Side-chain swaps in a minibinder against an SMI1/KNR4 family protein

The target is an SMI1/KNR4 family protein from Streptomycetaceae: MGSVVRQRSWDEGGERGPMETIDEAGWERMGPEQRVRSVVALLTDRRDAAAPRALGLGVREIMEIERDQPGPVGAAYRSFLSLTGSGFGRFLVSSDVFYPLMLGLREAAEDLLSERAVPFRFTDADRVILMHQGARFDFLRGPEPDPEVWSFDEAGGDFAGPVATGASFTEWLRAAAERELRGV

The starting binder is a 93-residue minibinder: MEERRREALEILRRALPPELIRAMAEVLGAPDDPELTLRLYYKMRQAARVLLKYPHLKEAYIAKIVERYGLDRERFEKVFDEFVKWYREAQRR

Modelled complex:
Amino acid sequence: MGSVVRQRSWDEGGERGPMETIDEAGWERMGPEQRVRSVVALLTDRRDAAAPRALGLGVREIMEIERDQPGPVGAAYRSFLSLTGSGFGRFLVSSDVFYPLMLGLREAAEDLLSERAVPFRFTDADRVILMHQGARFDFLRGPEPDPEVWSFDEAGGDFAGPVATGASFTEWLRAAAERELRGV
Amino acid sequence: MEERRREALEILRRALPPELIRAMAEVLGAPDDPELTLRLYYKMRQAARVLLKYPHLKEAYIAKIVERYGLDRERFEKVFDEFVKWYREAQRR
């Protein structure tokens, strides 16, 4: 049972709807697709006039994405692509996350690592899902439906290469959405 | 500021002929912002590589770049086509 409704009605009016926070107990019980849907709902159910529209991808585009890298497209990431893979308002708009911008990201990440003489090599279980300004990338590792996210950030000065974040994809996505709601 | 600007210029000069660097800076409307030009370079390089594999995505990819950087589409597409031509020749060497 997590802390639920008060997850942060910092505003005086308390006008946050039921979908502006995610029930922690509910979250823990959700499967990966449910988690993705709840994060998408968190952003689409905002009360502001510019609530973003989730623009999903069809089977053809998802097949192109699957073929672009060897890493698996597990249930959580597939749900993200299906629900909002073409765009989602301002959410992650400054990063290469949405179709067709996520095509070629493995090669872009390899270029970045090579330019910095970082000796890391991707495995066939790795799928690069985000690139930010040519300086940071995130990838999924493993065949799980909701695999762990790994991150490389050039600004971190990590000469040993990417590091595990400790977050699953759905946790990573939720954190990104919560940052968007805070305005960061 | 001077250090990051100098670094961006050095990377651009090693990677691209001067006429392409100038064309990219002109389409951005930011001739004195090599960091921004460098970001566009990385994006165009990635786009050129992707469009060799997925040529049908050219219009959609250009639209995303134009939107992100606030560019005039017709002017950008001309610069982009010149960049892709250069990129193809560089890959053969």
């Amino acid at each position: 049972m997590g802390s639920v409704v008060r997850q942060r009605s910092w505003d005086e009016g308390g006008e946050r709807g039921p979908m502006e926070t995610i029930d922690e107990a509910g979250w823990e019980r959700m499967g990966p697709e449910q988690r993705v849907r709840s994060v998408v709902a968190l952003l689409t159910d905002r009360r502001d006039a510019a609530a973003p529209r989730a623009l999903g991808l069809g089977v053809r585009e998802i097949m192109e994405i699957e073929r672009d890298q060897p890493g698996p497209v597990g249930a959580a990431y597939r749900s993200f692509l299906s629900l909002t893979g073409s765009g989602f308002g301002r959410f992650l708009v400054s990063s290469d996350v949405f179709y067709p911008l996520m095509l070629g990201l493995r090669e872009a990440a390899e270029d970045l690592l090579s330019e910095r003489a970082v000796p890391f090599r991707f495995t066939d279980a790795d799928r690069v899902i985000l690139m930010h300004q040519g300086a940071r990338f995130d990838f999924l590792r493993g065949p799980e439906p909701d695999p762990e996210v790994w991150s490389f950030d050039e600004a971190g000065g990590d000469f040993a290469g990417p590091v595990a974040t400790g977050a699953s994809f759905t946790e990573w996505l939720r954190a990104a959405a919560e940052r968007e709601l805070r305005g960061v | 500021m001077e250090e990051r600007r100098r670094e961006a210029l050095e990377i651009l000069r090693r990677a691209l002929p001067p006429e392409l660097i100038r064309a990219m800076a002109e389409v951005l409307g930011a001739p004195d912002d090599p960091e921004l030009t460098l970001r566009l370079y990385y994006k165009m390089r990635q786009a050129a590589r992707v469009l060799l594999k997925y040529p049908h995505l050219k219009e959609a990819y250009i639209a995303k770049i134009v939107e992100r950087y606030g560019l005039d589409r017709e002017r950008f597409e001309k610069v982009f086509d010149e960049f892709v031509k250069w990129y193809r020749e560089a890959q053969r060497r």

All structures here are modelled, and every effect on binding is predicted from them rather than measured.

Round 1. What is the verdict on R39E with R68I in the starting binder?

Result: Beneficial in the prediction, and this becomes the working design. On binder helix 3, Arg39 only grazes target Gln133, whereas Glu39 hydrogen-bonds to it and touches Ser94. On helix 4, Ile68 gives up arginine's bonds to target Ser95 and Asp96, rests against Val93 and bonds through its backbone to Arg90. Binder Lys43 also gains hydrogen bonds to the target backbone. Neither swap can be credited alone.

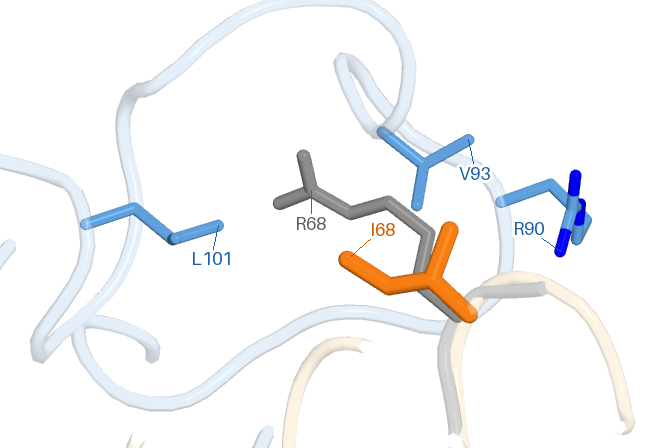
R68I near target Arg90, Val93 and Leu101, with the old binder laid onto the new pose, the old side chain gray, the new one orange and target residues blue. Each close-up shows one of several predicted models, with close polar atoms joined by dashes; some don't hold up in repeat predictions, and the text doesn't count them.

Round 2. Is the K43L variant a stronger binder?

Result: No, it is predicted to be weaker. Binder Lys43, on helix 3, forms a salt bridge with target Asp96 and hydrogen-bonds to the backbone of Val93 and Ser95. Leucine trades these for a nonpolar contact with target Leu101, which probably cannot repay the loss. Lysine stays.

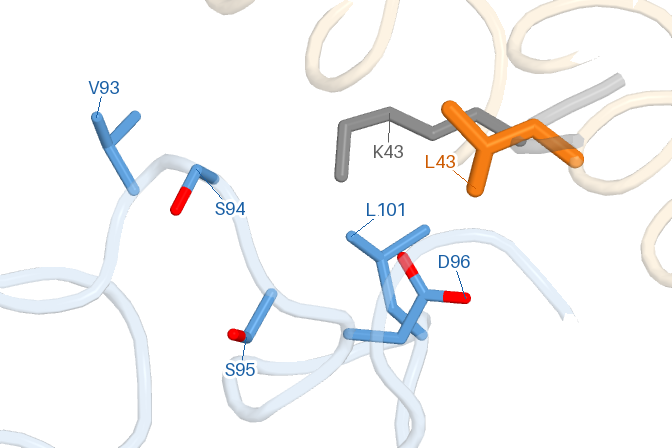
K43L beside target Val93, Ser95, Asp96 and Leu101.

Round 3. Does combining K43Y, V50I and Y61F improve binding to the target?

Result: No, predicted binding is far worse, and the swaps are dropped. Binder Tyr43 keeps a hydrogen bond to target Val93 but loses those to Ser95 and Asp96. On helix 4, Phe61 lacks the hydroxyl that bonded to the backbone of target Pro100. Ile50, on helix 3, adds target Leu101 to valine's contact with Leu103. Lost polar bonds may outweigh the extra packing, though the blame cannot be divided.

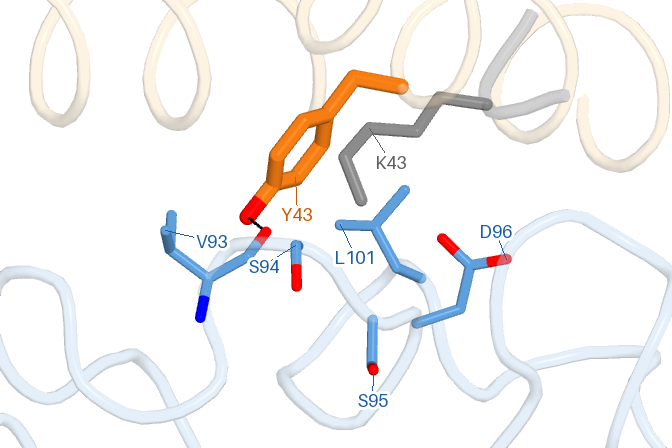
K43Y with target Val93, Ser95, Asp96 and Leu101.

Round 4. What is the verdict on E39L with L57N?

Result: Detrimental, as modelled, so the working design stands. Binder Leu39 cannot make glutamate's hydrogen bond to target Gln133. In the binder loop between helices 3 and 4, Asn57 replaces a loosely engaged leucine and bonds to target Glu64, but neighbouring binder His56 loses its own bond to that residue. The new bond therefore looks more like an exchange than a gain.

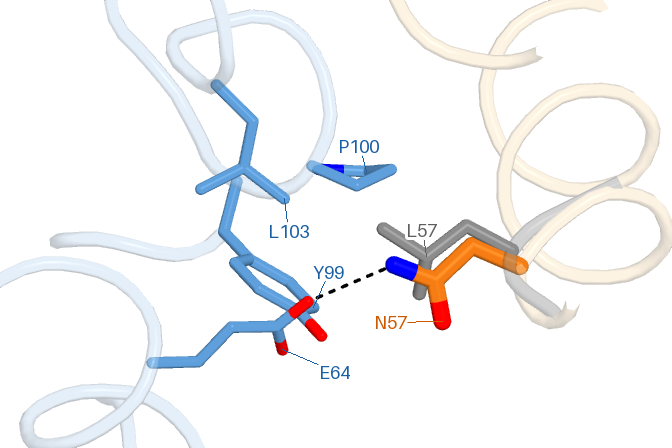
L57N near target Glu64, Tyr99, Pro100 and Leu103.

Round 5. Is the variant with E39R and Q46E a stronger binder?

Result: No, it is computed to be much weaker and is set aside. Binder Gln46, on helix 3, hydrogen-bonds to the backbone of target Leu103, while Glu46 hardly meets that stretch. Glutamate cannot donate to a backbone carbonyl, which may explain the retreat. Binder Arg39 still touches target Gln133 but makes no hydrogen bond, and binder Lys43 loses its bonds to the target backbone.

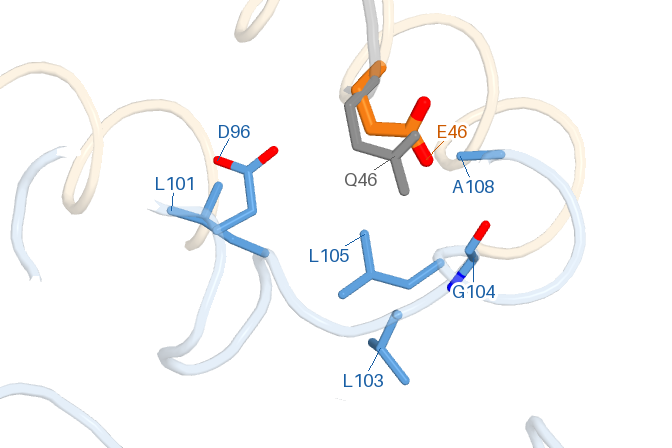
Q46E facing target Leu103, Gly104, Leu105 and Ala108.

Round 6. Does M1S improve binding to the target?

Result: No, the prediction is roughly neutral. The binder's first residue has no lasting contact with the target as either methionine or serine, so there is presumably little to gain or lose. Met1 remains.

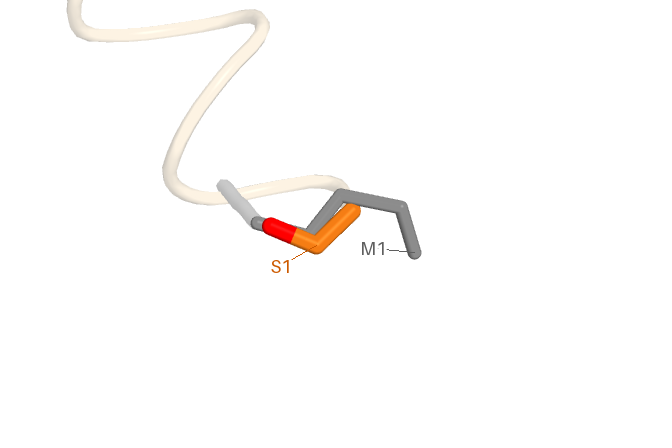
M1S, with no target residue near enough to draw.

Round 7. What is the verdict on K43M?

Result: Detrimental to predicted binding, so Lys43 is kept. Methionine is long and flexible like lysine but has no charged tip. It leans on target Leu101 and gives up the bonds to Val93, Ser95 and Asp96. As with leucine, this suggests that filling the space is not enough in this design.

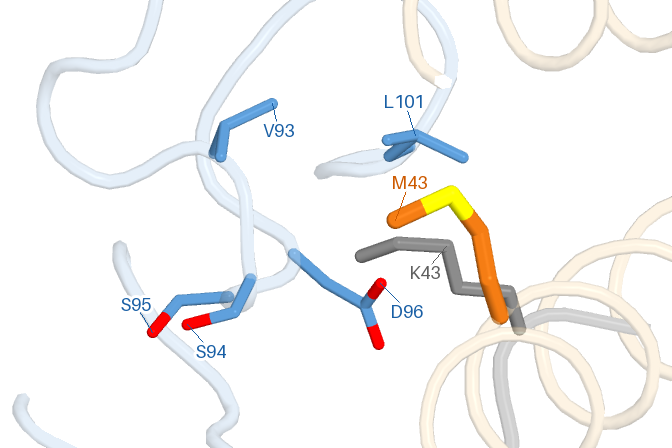
K43M beside target Val93, Ser95, Asp96 and Leu101.

Round 8. Is the variant with Q46M and A60W a stronger binder?

Result: No, it is expected to bind far more weakly, and neither swap is kept. Binder Met46 touches target Asp96, Leu105, Ala108 and Met131 but loses the hydrogen bond to the Leu103 backbone. On helix 4, Trp60 covers target Tyr99 and Pro100, where alanine only brushed the proline. The missing bond is a plausible cause, although tryptophan's bulk may also matter.

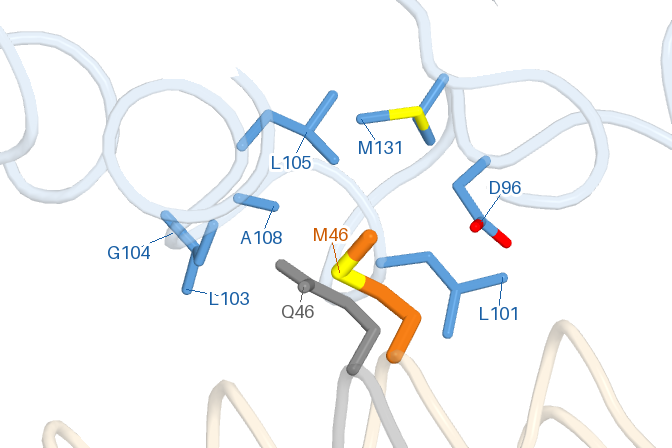
Q46M among target Asp96, Leu103, Leu105, Ala108 and Met131.

Round 9. Does combining E39A, Q46H and Y61H improve binding to the target?

Result: Yes, predicted binding improves, and all three swaps enter the working design. Binder His46 hydrogen-bonds to the backbone of target Leu101 as well as Leu103, and its ring nestles against Leu101, Gly104 and Leu105. Binder Ala39 loses the bond to target Gln133, and His61 still touches target Pro100 but no longer bonds to it. His46 is the likeliest contributor, since the other two shed contacts, but it is not tested alone.

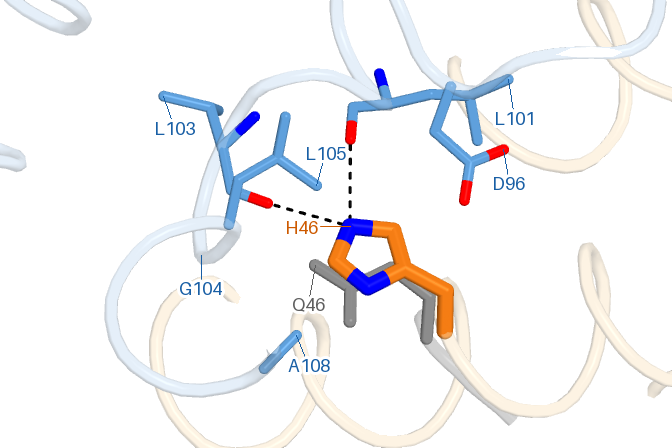
Q46H against target Leu101, Leu103, Gly104 and Leu105.

Round 10. What is the verdict on H46Q with Y54H?

Result: Detrimental in the model, so His46 and Tyr54 stay. Binder Gln46 keeps both backbone hydrogen bonds but lacks the ring's fit against target Gly104 and Leu105. In the binder loop, Tyr54 bonds to target Asp68 and lies against Leu103, and the shorter His54 does neither. Binder Lys53 also loses its salt bridge to Asp68. Either swap could account for the decline.

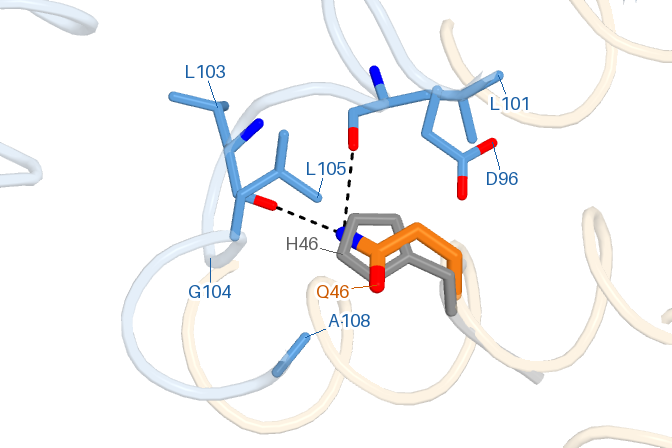
H46Q near target Asp96, Leu101, Leu103, Gly104 and Leu105.

Round 11. Is the variant with H46F, V50L and H61M a stronger binder?

Result: No, it is predicted to be far weaker and is discarded. Binder Phe46 covers much the same patch as histidine but cannot hydrogen-bond to the target backbone. Binder Leu50 reaches target Leu101 as well as Leu103, and Met61 moves from target Pro100 to Leu101. Together with round 8, this suggests that packing alone does not satisfy position 46, although both rounds include other swaps.

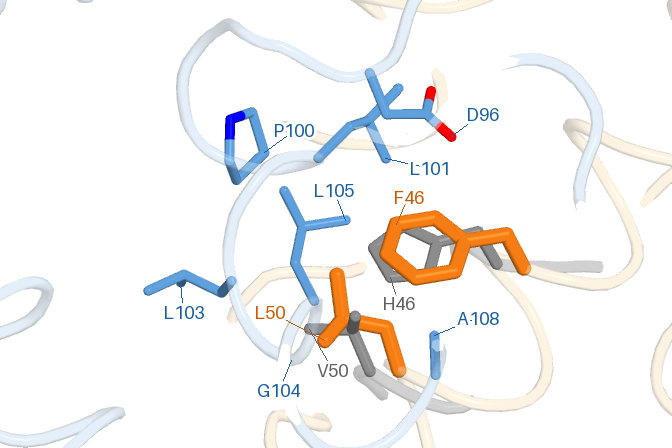
H46F and V50L with target Asp96, Leu101, Leu103 and Leu105.

Round 12. Does combining K43W, H61K and E67V improve binding to the target?

Result: No, computed binding is much worse, and the working design is unchanged. The binder shifts on the target. Its Trp43 meets target Gln133 instead of Val93, Ser95 and Asp96, while its Lys61 takes over the salt bridge to Asp96. Binder His46 loses hold of target Leu101. On helix 4, Val67 has no regular contact where glutamate had only faint ones. Tryptophan may be too large for lysine's site, and the relocated charge may encourage the shift.

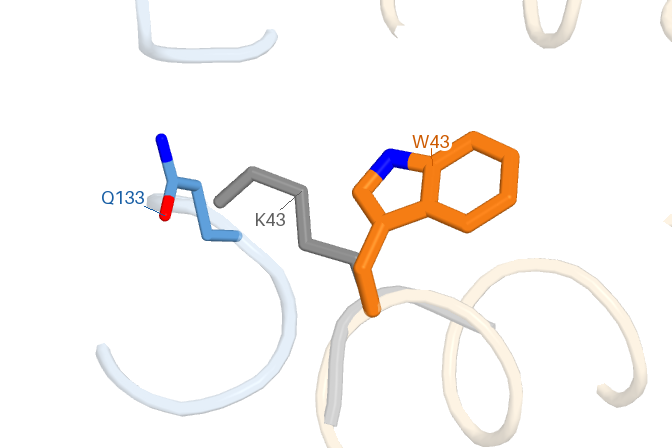
K43W near target Gln133, with the old binder laid onto the new pose.

Round 13. What is the verdict on A60L with I68R?

Result: Neutral by prediction, so neither is adopted. Binder Leu60 gains contact with target Tyr99 and Pro100. Binder Arg68 still lies against target Val93 but loses the backbone bond to Arg90 and brings a like charge close to it. A gain and a penalty may cancel, or both swaps may matter little.

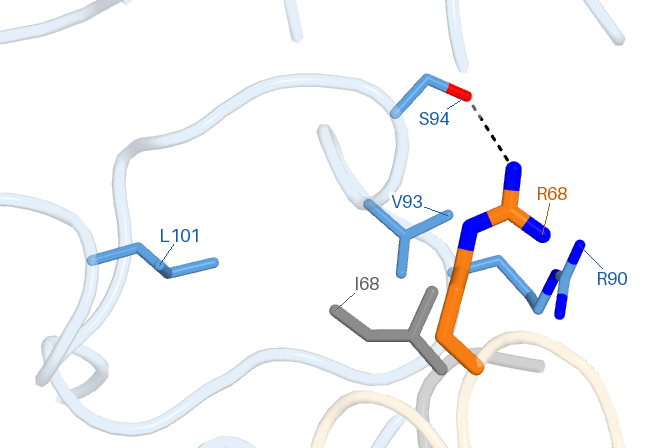
I68R beside target Arg90, Val93, Ser94 and Leu101.

Round 14. Is the H61L variant a stronger binder?

Result: Yes, it is predicted to be stronger, and Leu61 joins the working design. Both side chains sit against target Pro100, so the contacts alone do not explain the gain. Leucine may suit proline's nonpolar ring better than a histidine whose polar atoms find no partner on the target.

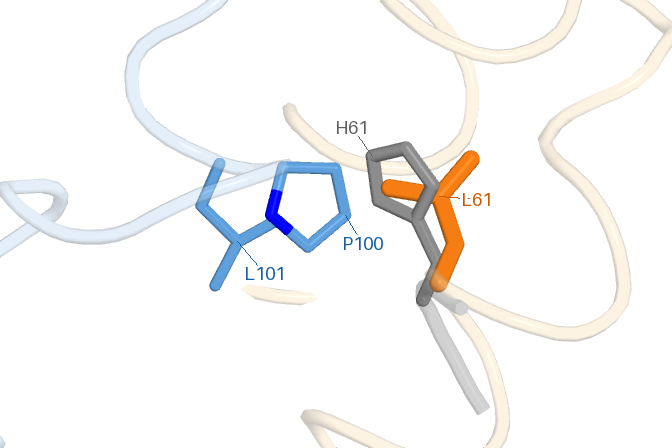
H61L next to target Pro100 and Leu101.

Round 15. Does Y42R with L57F improve binding to the target?

Result: No, it makes modelled binding worse, and both swaps are dropped. On binder helix 3, Tyr42 rests on target Gln133 and Gly134, while Arg42 forms salt bridges with Glu115 and Glu154 but also approaches the positive Arg116. Binder Phe57 settles against target Tyr99, Pro100 and Leu103. Meanwhile binder Lys43 loses its backbone bonds and its contact with target Leu101. That loss and the repulsion may outweigh the additions.

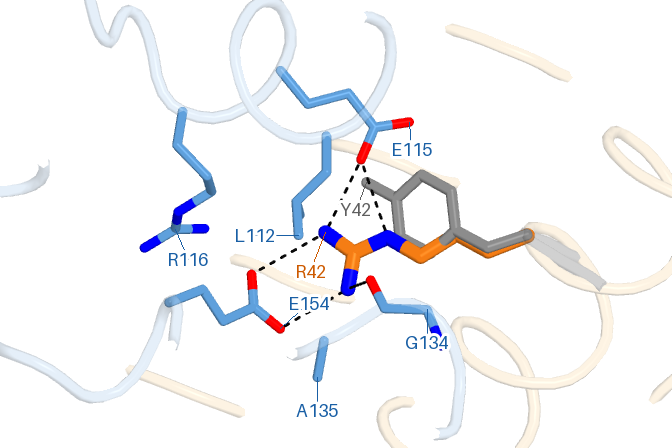
Y42R near target Glu115, Arg116, Gly134 and Glu154, with the old binder laid onto the new pose.

Round 16. What is the verdict on A23E, K43M and Y54F together?

Result: Neutral in the prediction, so the working design stands. Position 23, on binder helix 2, stays out of contact. Binder Met43 again loses lysine's polar bonds, and Phe54 loses the hydrogen bond to target Asp68 while keeping Leu103 and touching Glu64. K43M alone hurts in round 7, so the accompanying swaps or the changed working design may compensate, but the contacts do not show how.

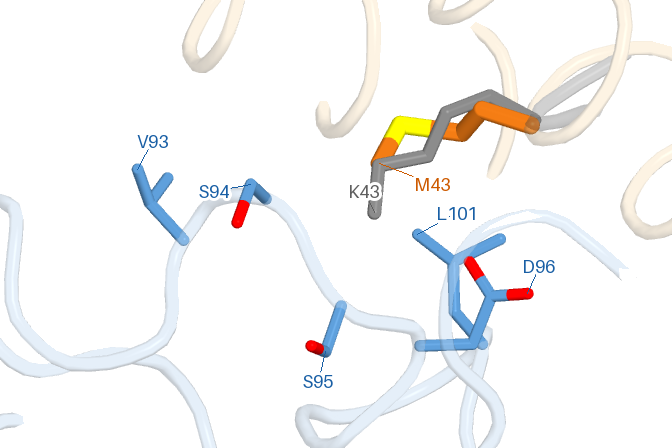
K43M among target Val93, Ser95, Asp96 and Leu101.

The best design overall comes from round 14. It carries R39A, Q46H, Y61L and R68I, is predicted to bind far better than the start, and has a confidently modelled interface.

Its sequence is: MEERRREALEILRRALPPELIRAMAEVLGAPDDPELTLALYYKMRHAARVLLKYPHLKEALIAKIVEIYGLDRERFEKVFDEFVKWYREAQRR

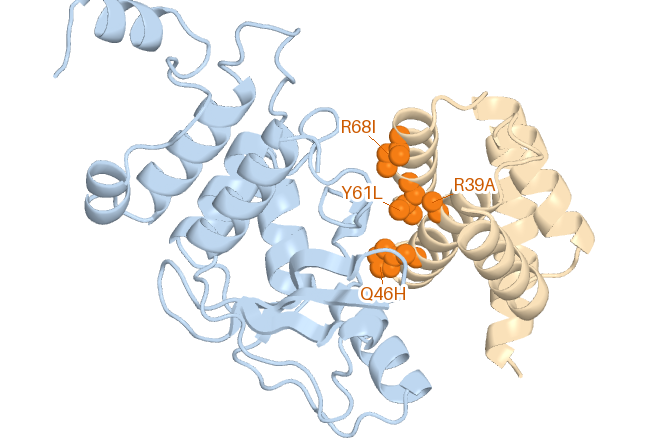
The final complex, with the target pale blue, the binder pale orange and side chains that differ from the start as orange spheres.

The predictions favor a binder that engages the target from Val93 to Leu105, hydrogen-bonding to its backbone while covering its nonpolar side chains. Binder position 46 does best with histidine, which offers both bonds and packing. Position 43 favors lysine, which reaches target Asp96 and the nearby backbone, although methionine is tolerated in one combination. Modest nonpolar side chains surround these anchors: binder Leu61 on target Pro100, Val50 on Leu103 and Ile68 on Val93. Of those three, only Leu61 is supported by a single swap.

Around this centre, the favored design keeps binder Tyr42 on target Gln133 and Gly134, and an aromatic ring at position 54 against target Leu103. Binder Arg49, Lys53 and His56 meet the target's acidic Asp111, Asp68, Glu107 and Glu64, while binder Lys64 bonds to the backbone of target Ser86. Alanine suffices at binder position 39. The predictions argue against acidic or purely nonpolar residues at 46, bulky aromatics at 43, and extra contacts gained at the expense of the central backbone hydrogen bonds.